Mutations in an antibody Fv against an IS200/IS605 family transposase

The target was a bacterial IS200/IS605 family transposase.

Target sequence: MRNNNNSVSTLQYHIVWCTKYRHPVLTGAVEVETKTILAQTCTEYGWTLKAIEVMPEHVHLFLEASPDDAPSSIARTLKSISAVHIFTAFPKLKERKFWGSGLWSKGCYYGSVGAITEESVKKYIENQKSNIGGTE

Starting Fv, numbered sequentially along each chain: VH: QVQLVQSGAEVKKPGASVKVSCKASGYTFTKYLIHWVRQAPGQGLEWMGYIDPGDDITKYNEKFKGKATMTSDTSASTAYMELSSLRSDDTAVYYCARLDTSHFFSFDYWGQGTTVTVSS VL: DIVMTQSPSTLSASVGDRVTITCKASQSIYIFLAWYQQKPGKAPKLLISDASKLQSGVPSRFSGSGSGTEFTLTISSLQPDDFATYFCQQSLSWPYTFGQGTKLEIK

The predicted pose of the binder on its target:
């Protein structure tokens, strides 16, 4: 019997990104809404959300997706949709902290397969401090 | 020790208002949302909305917009919910609950409930 | 709104029995699912978060499983303290919604 015996391959991604200027603003209602819209977006796009952490200045996602979904495209979609949603829901946040800018810093950390560690995430975050720490 | 302690039971007539309090202790009040959940007699649980005590941001279930008003007093570590224009079908137990956000969401601590009875 | 449907509505069982309560979501909620126990006159108590994560202080005879649209709460060996009403609750979408409850009664 020649049936479709293949398992559809999926890839697991750890995706981490920071707020612009690493403002520690993802707290309270902003934290809740950020986690909510990211999870809903994963549902809409068929990405299986396995874990999510929203820290005051960064987001960490562990998700599963088709090999056809490039991790950069996933991250771009998540960052774009969430930024629009958050600034719509919290207009004072945009006015006070992000005047003339987006919510998220450029770039992402990706871990496609294998063990991602808290140390890897901390290193990425510390490198963001190095990139912007002198302009506070 | 995290605690949420609510104000006592209320008996009201139709058309009146009631304000239920929820005093938090044992944690940093402004770091967690306070949600309100109601339970009519013999019924299930119904989410009403939340307040963020850190910046007074609120979100309401559309069903309770115009009925419920949620506020907080950070100096007293207390959240409030006011119900206006009470009707007999507002008779319920009203709970406050703290939202834990450390992964996916859950209500890890609840107040003891405040029974509001509306009768003519 | 996401509709949460529990089954059964009432369950009669004896001490020592293994029981299973099912909760179905009208759309995928991943693991944005919590289980609560409520005794008469008391507030709900969190048992399980993240569909399967046992809350600190909850006996290990309680377990949760499932993802997506179908979830179960299992009590492996009922104790007298377990006779209560159980609710599932989704936290993916506003408004948050609860199942209608399952009353677990002594047979």
């Amino acid at each position: 019997m020649r049936n479709n015996n293949n398992s559809v391959s999926t890839l697991q991604y750890h995706i981490v990104w920071c707020t612009k200027y690493r403002h520690p603003v993802l707290t309270g209602a902003v934290e809740v809404e950020t986690k909510t819209i990211l999870a809903q977006t994963c549902t809409e796009y068929g990405w299986t959300l396995k874990a999510i952490e929203v820290m005051p200045e960064h987001v960490h996602l562990f998700l599963e997706a088709s090999p056809d979904d490039a991790p950069s495209s996933i991250a771009r979609t998540l960052k774009s949709i969430s930024a629009v949603h958050i600034f719509t829901a919290f207009p004072k946040l945009k006015e006070r902290k992000f005047w003339g800018s987006g919510l998220w810093s450029k770039g992402c950390y990706y871990g496609s397969v294998g063990a991602i560690t808290e140390e890897s995430v901390k290193k990425y975050i510390e490198n963001q401090k190095s990139n912007i720490g002198g302009t506070e | 020790q995290v605690q949420l302690v609510q104000s006592g039971a209320e008996v009201k007539k139709p058309g009146a208002s009631v304000k239920v309090s929820c005093k938090a202790s044992g944690y940093t009040f402004t770091k967690y949302l306070i949600h309100w959940v109601r339970q009519a007699p013999g019924q299930g649980l119904e989410w009403m909305g939340y307040i963020d005590p850190g910046d007074d941001i609120t979100k309401y279930n559309e069903k309770f917009k115009g009925k419920a008003t949620m506020t907080s007093d950070t100096s007293a570590s207390t959240a409030y919910m006011e119900l206006s224009s009470l009707r007999s079908d507002d008779t319920a137990v009203y709970y406050c609950a703290r939202l834990d956000t450390s992964h996916f969401f859950s209500f890890d601590y609840w107040g003891q409930g405040t029974t509001v009875t509306v009768s003519s | 709104d996401i509709v949460m449907t529990q089954s059964p509505s009432t369950l009669s069982a004896s001490v020592g029995d293994r029981v299973t309560i099912t909760c179905k979501a009208s759309q995928s909620i991943y693991i944005f699912l919590a289980w609560y126990q409520q005794k008469p006159g008391k507030a709900p108590k969190l048992l399980i978060s993240d569909a399967s994560k046992l809350q600190s202080g909850v006996p290990s005879r309680f377990s949760g499983s499932g993802s997506g649209t179908e979830f179960t709460l299992t009590i492996s060996s009922l104790q007298p303290d377990d006779f209560a009403t159980y609710f599932c609750q989704q936290s993916l979408s506003w408004p948050y919604t609860f199942g209608q409850g399952t009353k677990l009664e002594i047979k």

All structures and outcomes were computed predictions, and none was checked by experiment.

Round 1. Heavy-chain p.Leu33Trp/p.Ile57Leu altered CDR-H1 Leu33, which lay against target Gly28, Ala29 and Val32, and CDR-H2 Ile57, which touched target Ala29 and Phe90. The pair came out far behind the starting design in the prediction and could not be placed reliably. Tryptophan may have been too bulky so near the target backbone, though neither mutation was tested alone.

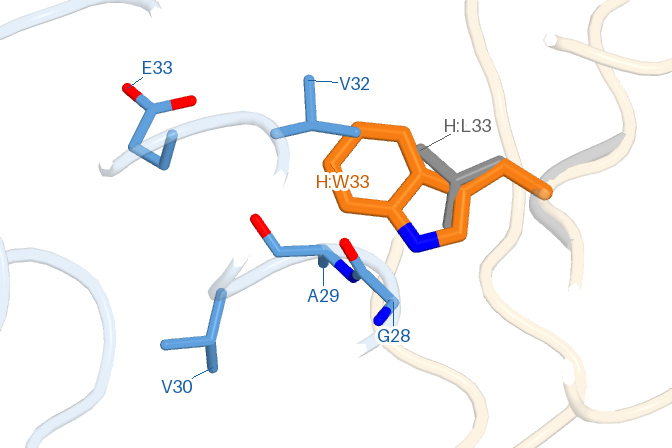
Heavy-chain p.Leu33Trp on the earlier pose, with the old side chain gray, the new one orange, and target Gly28, Ala29 and Val32 blue. Only one of the repeated predictions is pictured each time, with dashes for its possible hydrogen bonds; the discussion ignores those that don't recur across predictions.

Round 2. Heavy-chain p.Phe104Asp/light-chain p.Trp94Lys replaced two aromatic residues with charged ones. CDR-H3 Phe104 had rested on target Ala51 and Ile52, while CDR-L3 Trp94 touched target Val32 and hydrogen-bonded to Glu33. The combination was predicted to be very harmful. No dependable pose emerged, plausibly because charges make poor partners for those nonpolar side chains.

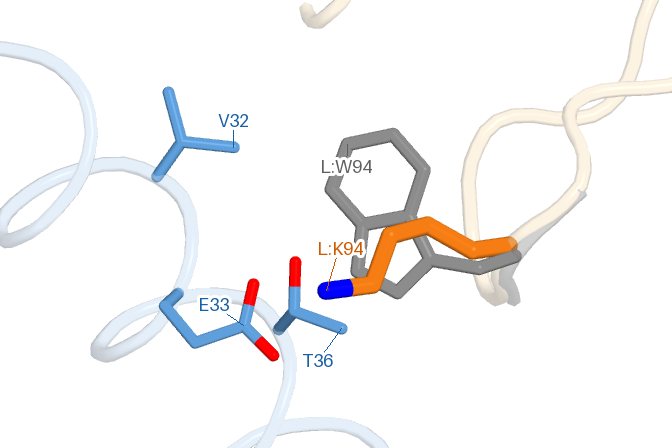
Light-chain p.Trp94Lys on the earlier pose, beside target Val32, Glu33 and Thr36.

Round 3. In CDR-H1, heavy-chain p.Thr30Glu/p.Leu33Thr changed a threonine with no stable contact and the leucine covering target Gly28, Ala29 and Val32. The prediction put this variant far behind, with its placement uncertain. A shorter, polar residue at 33 may have covered that patch poorly, although the added charge could also have contributed.

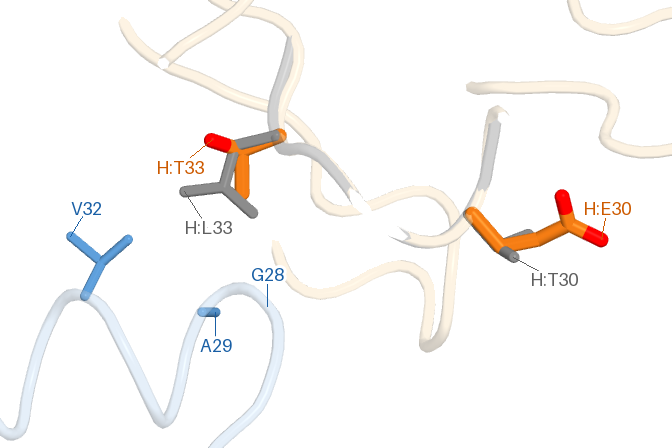
Heavy-chain p.Thr30Glu/p.Leu33Thr on the earlier pose, with target Gly28, Ala29 and Val32.

Round 4. Heavy-chain p.Phe105Tyr added a hydroxyl to the CDR-H3 ring that sat against Val32 and Lys35 of the target helix. This was predicted to be very harmful, and no reliable complex resulted. The hydroxyl probably lacked either room or a hydrogen-bond partner.

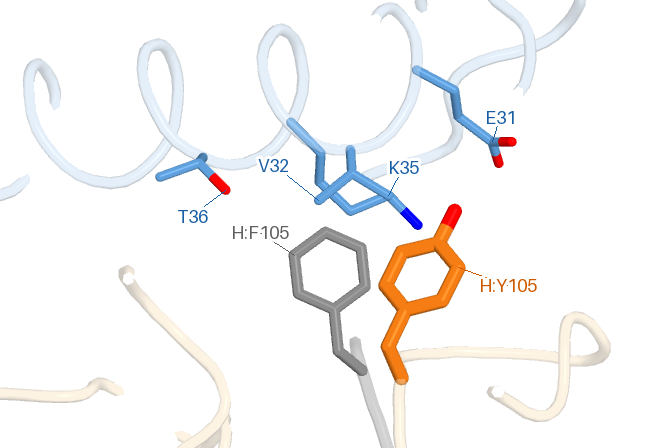
Heavy-chain p.Phe105Tyr on the earlier pose, near target Val32 and Lys35.

Round 5. Light-chain p.Tyr30Asp removed a CDR-L1 ring that leaned on target Thr48 and Leu49. The variant fell far behind in the prediction and had no well-defined pose. One likely reason was the cost of stripping water from a carboxylate beside uncharged target residues.

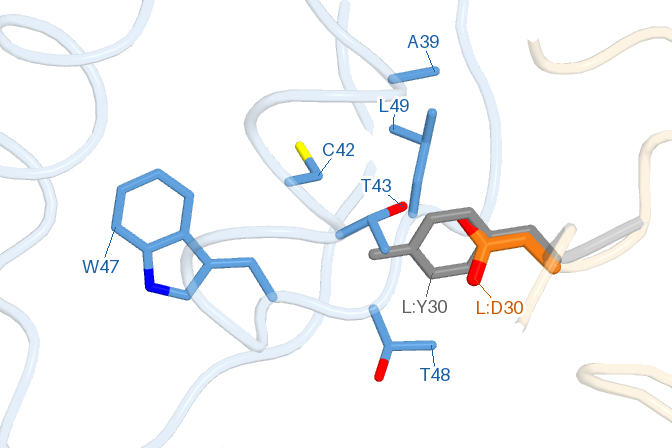
Light-chain p.Tyr30Asp on the earlier pose, near target Trp47, Thr48 and Leu49.

Round 6. Heavy-chain p.Thr101Glu replaced a CDR-H3 residue that hydrogen-bonded to target Glu31 and, through its backbone, to Lys35. The mutation was predicted to be harmful, leaving the starting design as the running best. The variant's placement was uncertain, but glutamate would be expected to repel target Glu31 where threonine had donated a hydrogen bond.

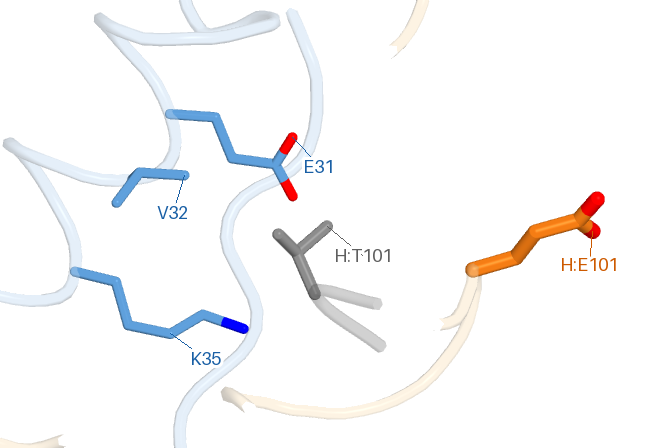
Heavy-chain p.Thr101Glu on the earlier pose, with target Glu31 and Lys35.

Round 7. Heavy-chain p.Phe105Ile exchanged the ring on target Val32 and Lys35 for a branched aliphatic side chain. It came out far behind in the prediction, without a trustworthy pose. Together with round 4, this suggested that the site favored a ring both flat and nonpolar.

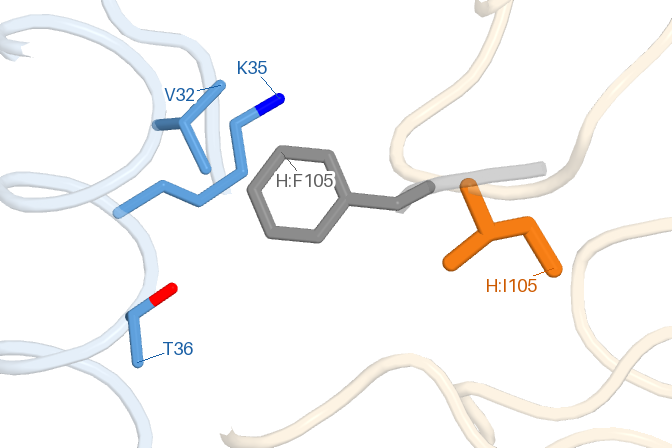
Heavy-chain p.Phe105Ile on the earlier pose, with target Val32, Lys35 and Thr36.

Round 8. Light-chain p.Leu92Phe enlarged a CDR-L3 residue that touched target Ala39 and Gln40 and made a backbone hydrogen bond to Gln40. Predicted to be very helpful, it was carried into the running best. Phenylalanine kept those contacts and also reached target Thr43, so the gain probably came from covering another turn of the helix.

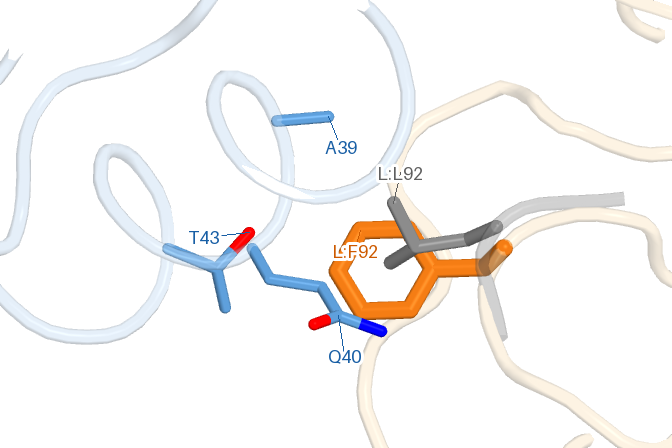
Light-chain p.Leu92Phe with target Ala39, Gln40 and Thr43.

Round 9. Heavy-chain p.Phe104Met replaced the ring that, in the new running best, lay on target Leu49 and Ile52. The prediction left the variant far behind and gave it no secure placement. Methionine is hydrophobic too, but its flexible chain may have been a poor substitute for a broad ring against the target strand.

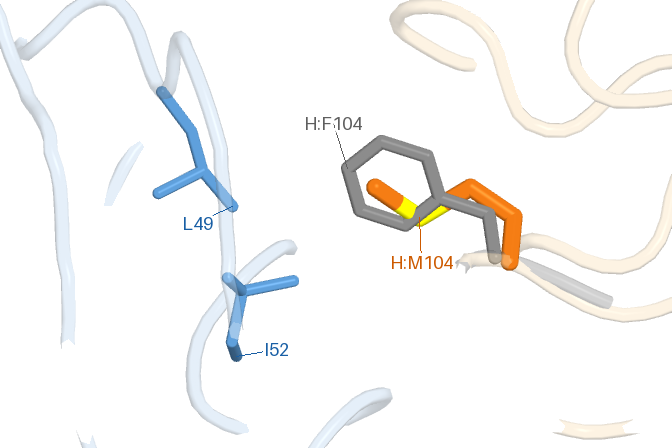
Heavy-chain p.Phe104Met with target Leu49 and Ile52.

Round 10. Heavy-chain p.Leu99Ile/light-chain p.Ser93Gly changed a CDR-H3 leucine on target Val32 and a CDR-L3 serine that only grazed target Gln40. The pair was predicted to be harmful. The Fv adopted a different pose, with heavy-chain Ile99 against target Tyr21 and Arg22 and light-chain Gly93 making no lasting contact. Altered branching or a looser loop could have unsettled the original fit.

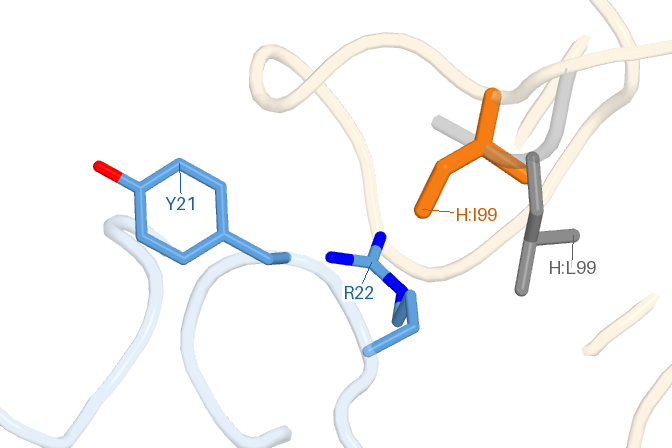
Heavy-chain p.Leu99Ile with target Tyr21 and Arg22, the old binder overlaid on the new pose.

Round 11. Heavy-chain p.His103Gly removed the side chain of a CDR-H3 residue that bonded to target Lys35 through its backbone. The variant came out ahead in the prediction and became the running best. The same hydrogen bond persisted, so the contacts did not explain the gain; glycine may have eased strain or crowding in the loop.

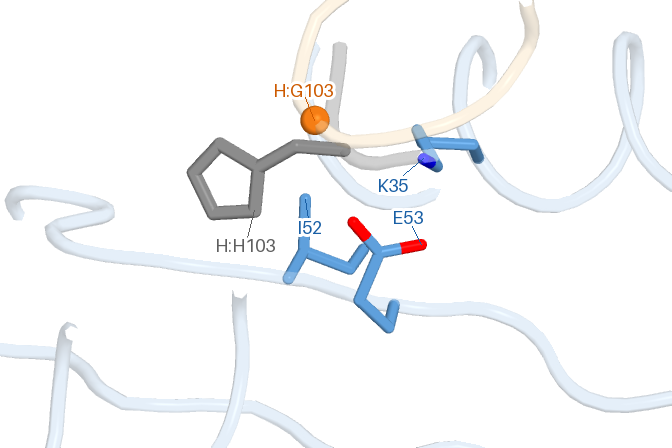
Heavy-chain p.His103Gly with target Lys35, Ile52 and Glu53, the old binder overlaid on the new pose.

Round 12. Light-chain p.Phe92Leu restored leucine where the ring spanned target Ala39, Gln40 and Thr43. The reversal was predicted to be very harmful. Leucine still touched Ala39 and Gln40 but lost Thr43 and the backbone hydrogen bond to Gln40. A new bond from light-chain Ser93 to target Gln40 apparently could not make up for the shorter reach.

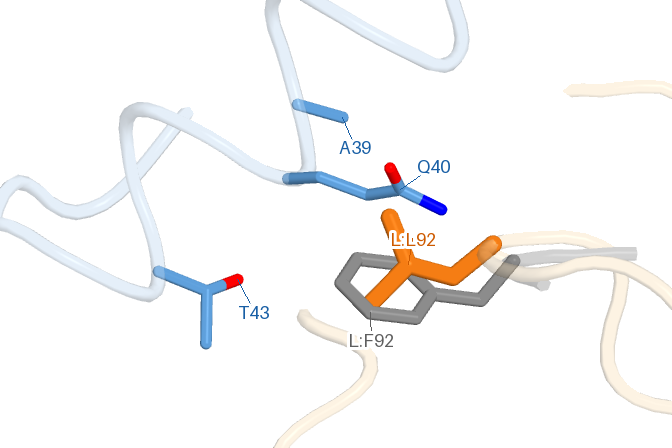
Light-chain p.Phe92Leu with target Ala39, Gln40 and Thr43.

Round 13. Heavy-chain p.Thr101Gly/p.Gly103Thr swapped two residues whose backbones bonded to target Lys35; Thr101 also touched and hydrogen-bonded to target Glu31. The swap ended far behind in the prediction. In a different pose, Gly101 brushed target Tyr21 and Ser105, and Thr103 met target Gly107. Losing the hydroxyl at 101, constraining the loop at 103, or both may have been responsible.

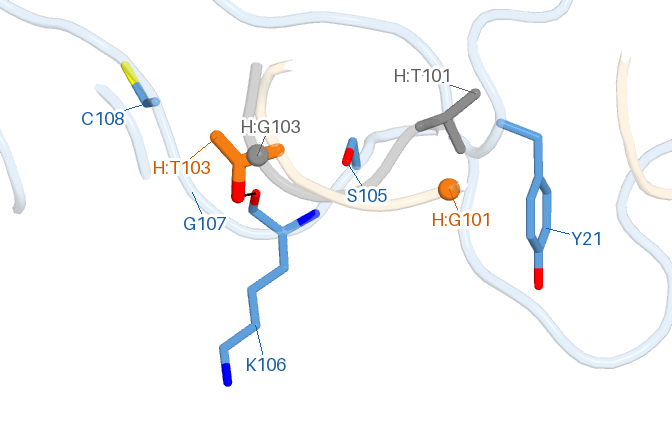
Heavy-chain p.Thr101Gly/p.Gly103Thr with target Tyr21, Ser105 and Gly107, the old binder overlaid on the new pose.

Round 14. Heavy-chain p.Gly103Tyr/light-chain p.Tyr30Trp enlarged two residues. The glycine had bonded to target Lys35, while the tyrosine touched target Cys42, Thr48 and Leu49 and hydrogen-bonded to the backbone of Trp47 and Leu49. Together the mutations were predicted to be very harmful. The pose shifted, bringing heavy-chain Tyr103 onto target Gly107 and light-chain Trp30 onto target His14 and His60, and separating light-chain Phe92 from target Thr43. Either larger ring may have crowded the original site.

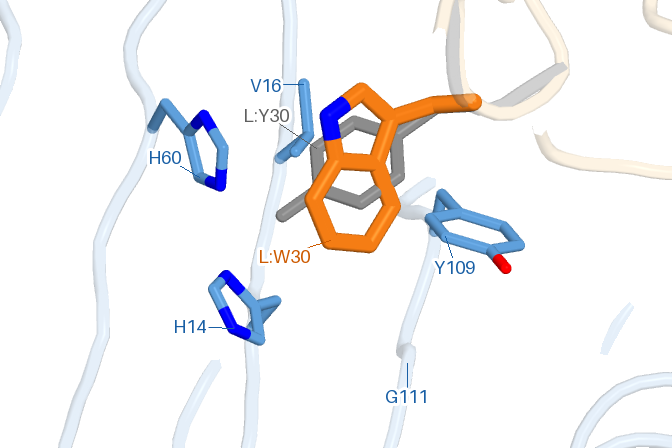
Light-chain p.Tyr30Trp with target His14 and His60, the old binder overlaid on the new pose.

Round 15. Heavy-chain p.Ser102Thr/p.Phe104Asn altered a CDR-H3 serine in faint contact with target Lys35 and the ring on target Ile52. This variant came out far behind in the prediction. The Fv sat differently, and neither new residue held a contact. Loss of the ring was the likelier cause given round 9, although this pair did not isolate it.

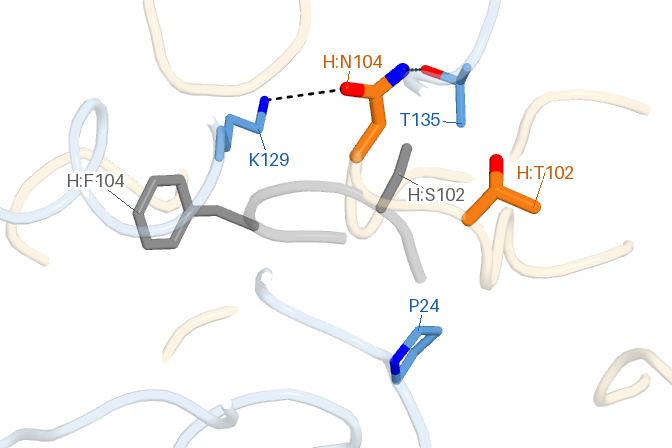
Heavy-chain p.Ser102Thr/p.Phe104Asn with target Pro24, Lys129 and Thr135, the old binder overlaid on the new pose.

Round 16. In CDR-L1, light-chain p.Tyr30Thr/p.Ile31Leu replaced the tyrosine engaging target Cys42, Trp47, Thr48 and Leu49, and an isoleucine with no consistent contact. The pair was predicted to be helpful and joined the running best. Thr30 only skimmed target Thr43, and Leu31 lightly touched target Leu49 and Lys50. Elsewhere, heavy-chain Phe104 gained contact with target Lys50, and light-chain Phe32 with target Lys35. The reshaped loop may have let these rings settle more closely, but neither mutation could be credited alone.

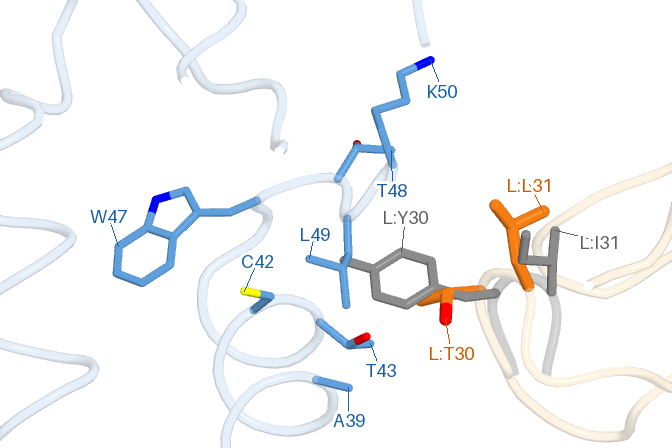
Light-chain p.Tyr30Thr/p.Ile31Leu with target Thr43, Leu49 and Lys50.

The best design overall combined heavy-chain p.His103Gly with light-chain p.Tyr30Thr/p.Ile31Leu/p.Leu92Phe. It came out far ahead of the starting design in the prediction, with a confidently modelled interface.

Final Fv: VH: QVQLVQSGAEVKKPGASVKVSCKASGYTFTKYLIHWVRQAPGQGLEWMGYIDPGDDITKYNEKFKGKATMTSDTSASTAYMELSSLRSDDTAVYYCARLDTSGFFSFDYWGQGTTVTVSS VL: DIVMTQSPSTLSASVGDRVTITCKASQSITLFLAWYQQKPGKAPKLLISDASKLQSGVPSRFSGSGSGTEFTLTISSLQPDDFATYFCQQSFSWPYTFGQGTKLEIK

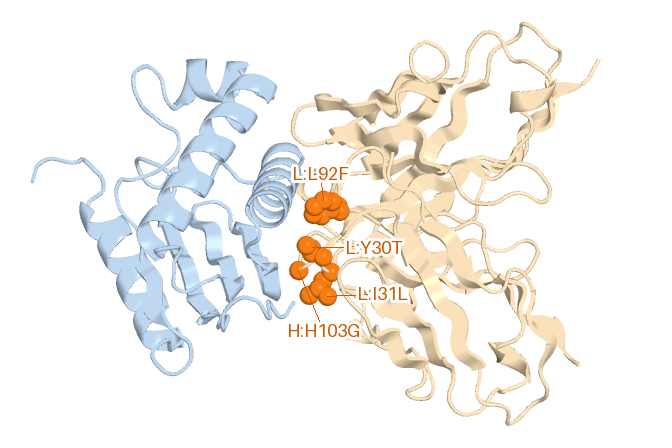
The final complex, with the target pale blue, the binder pale orange and the side chains that differ from the start as orange spheres.

The predictions favored a binder that laid nonpolar rings along the target helix and neighboring strand: heavy-chain Phe105 on target Val32 and Lys35, light-chain Phe92 on target Ala39, Gln40 and Thr43, and heavy-chain Phe104 on target Leu49 to Ile52. Single mutations supported phenylalanine at all three. They also favored threonine over glutamate at heavy-chain 101, facing target Glu31, and glycine at heavy-chain 103, whose backbone bonded to target Lys35 and Glu53 in the final model. A small, neutral light-chain Thr30 was favored together with Leu31.

Around target Gly28 to Glu33, the favored design kept aliphatic side chains at heavy-chain Leu33, Ile57 and Leu99 and a hydrogen-bonding ring at light-chain Trp94. These were changed only in paired mutations, so their individual needs remained less certain. Heavy-chain Tyr50 and Asp52, both against target Ala29, were never varied.

The predictions disfavored aliphatic substitutes for the three phenylalanines, a hydroxyl on the heavy-chain 105 ring, and acidic residues at heavy-chain 101 or light-chain 30. More tentatively, they also argued against bulky rings at heavy-chain 33 and 103 and tryptophan at light-chain 30.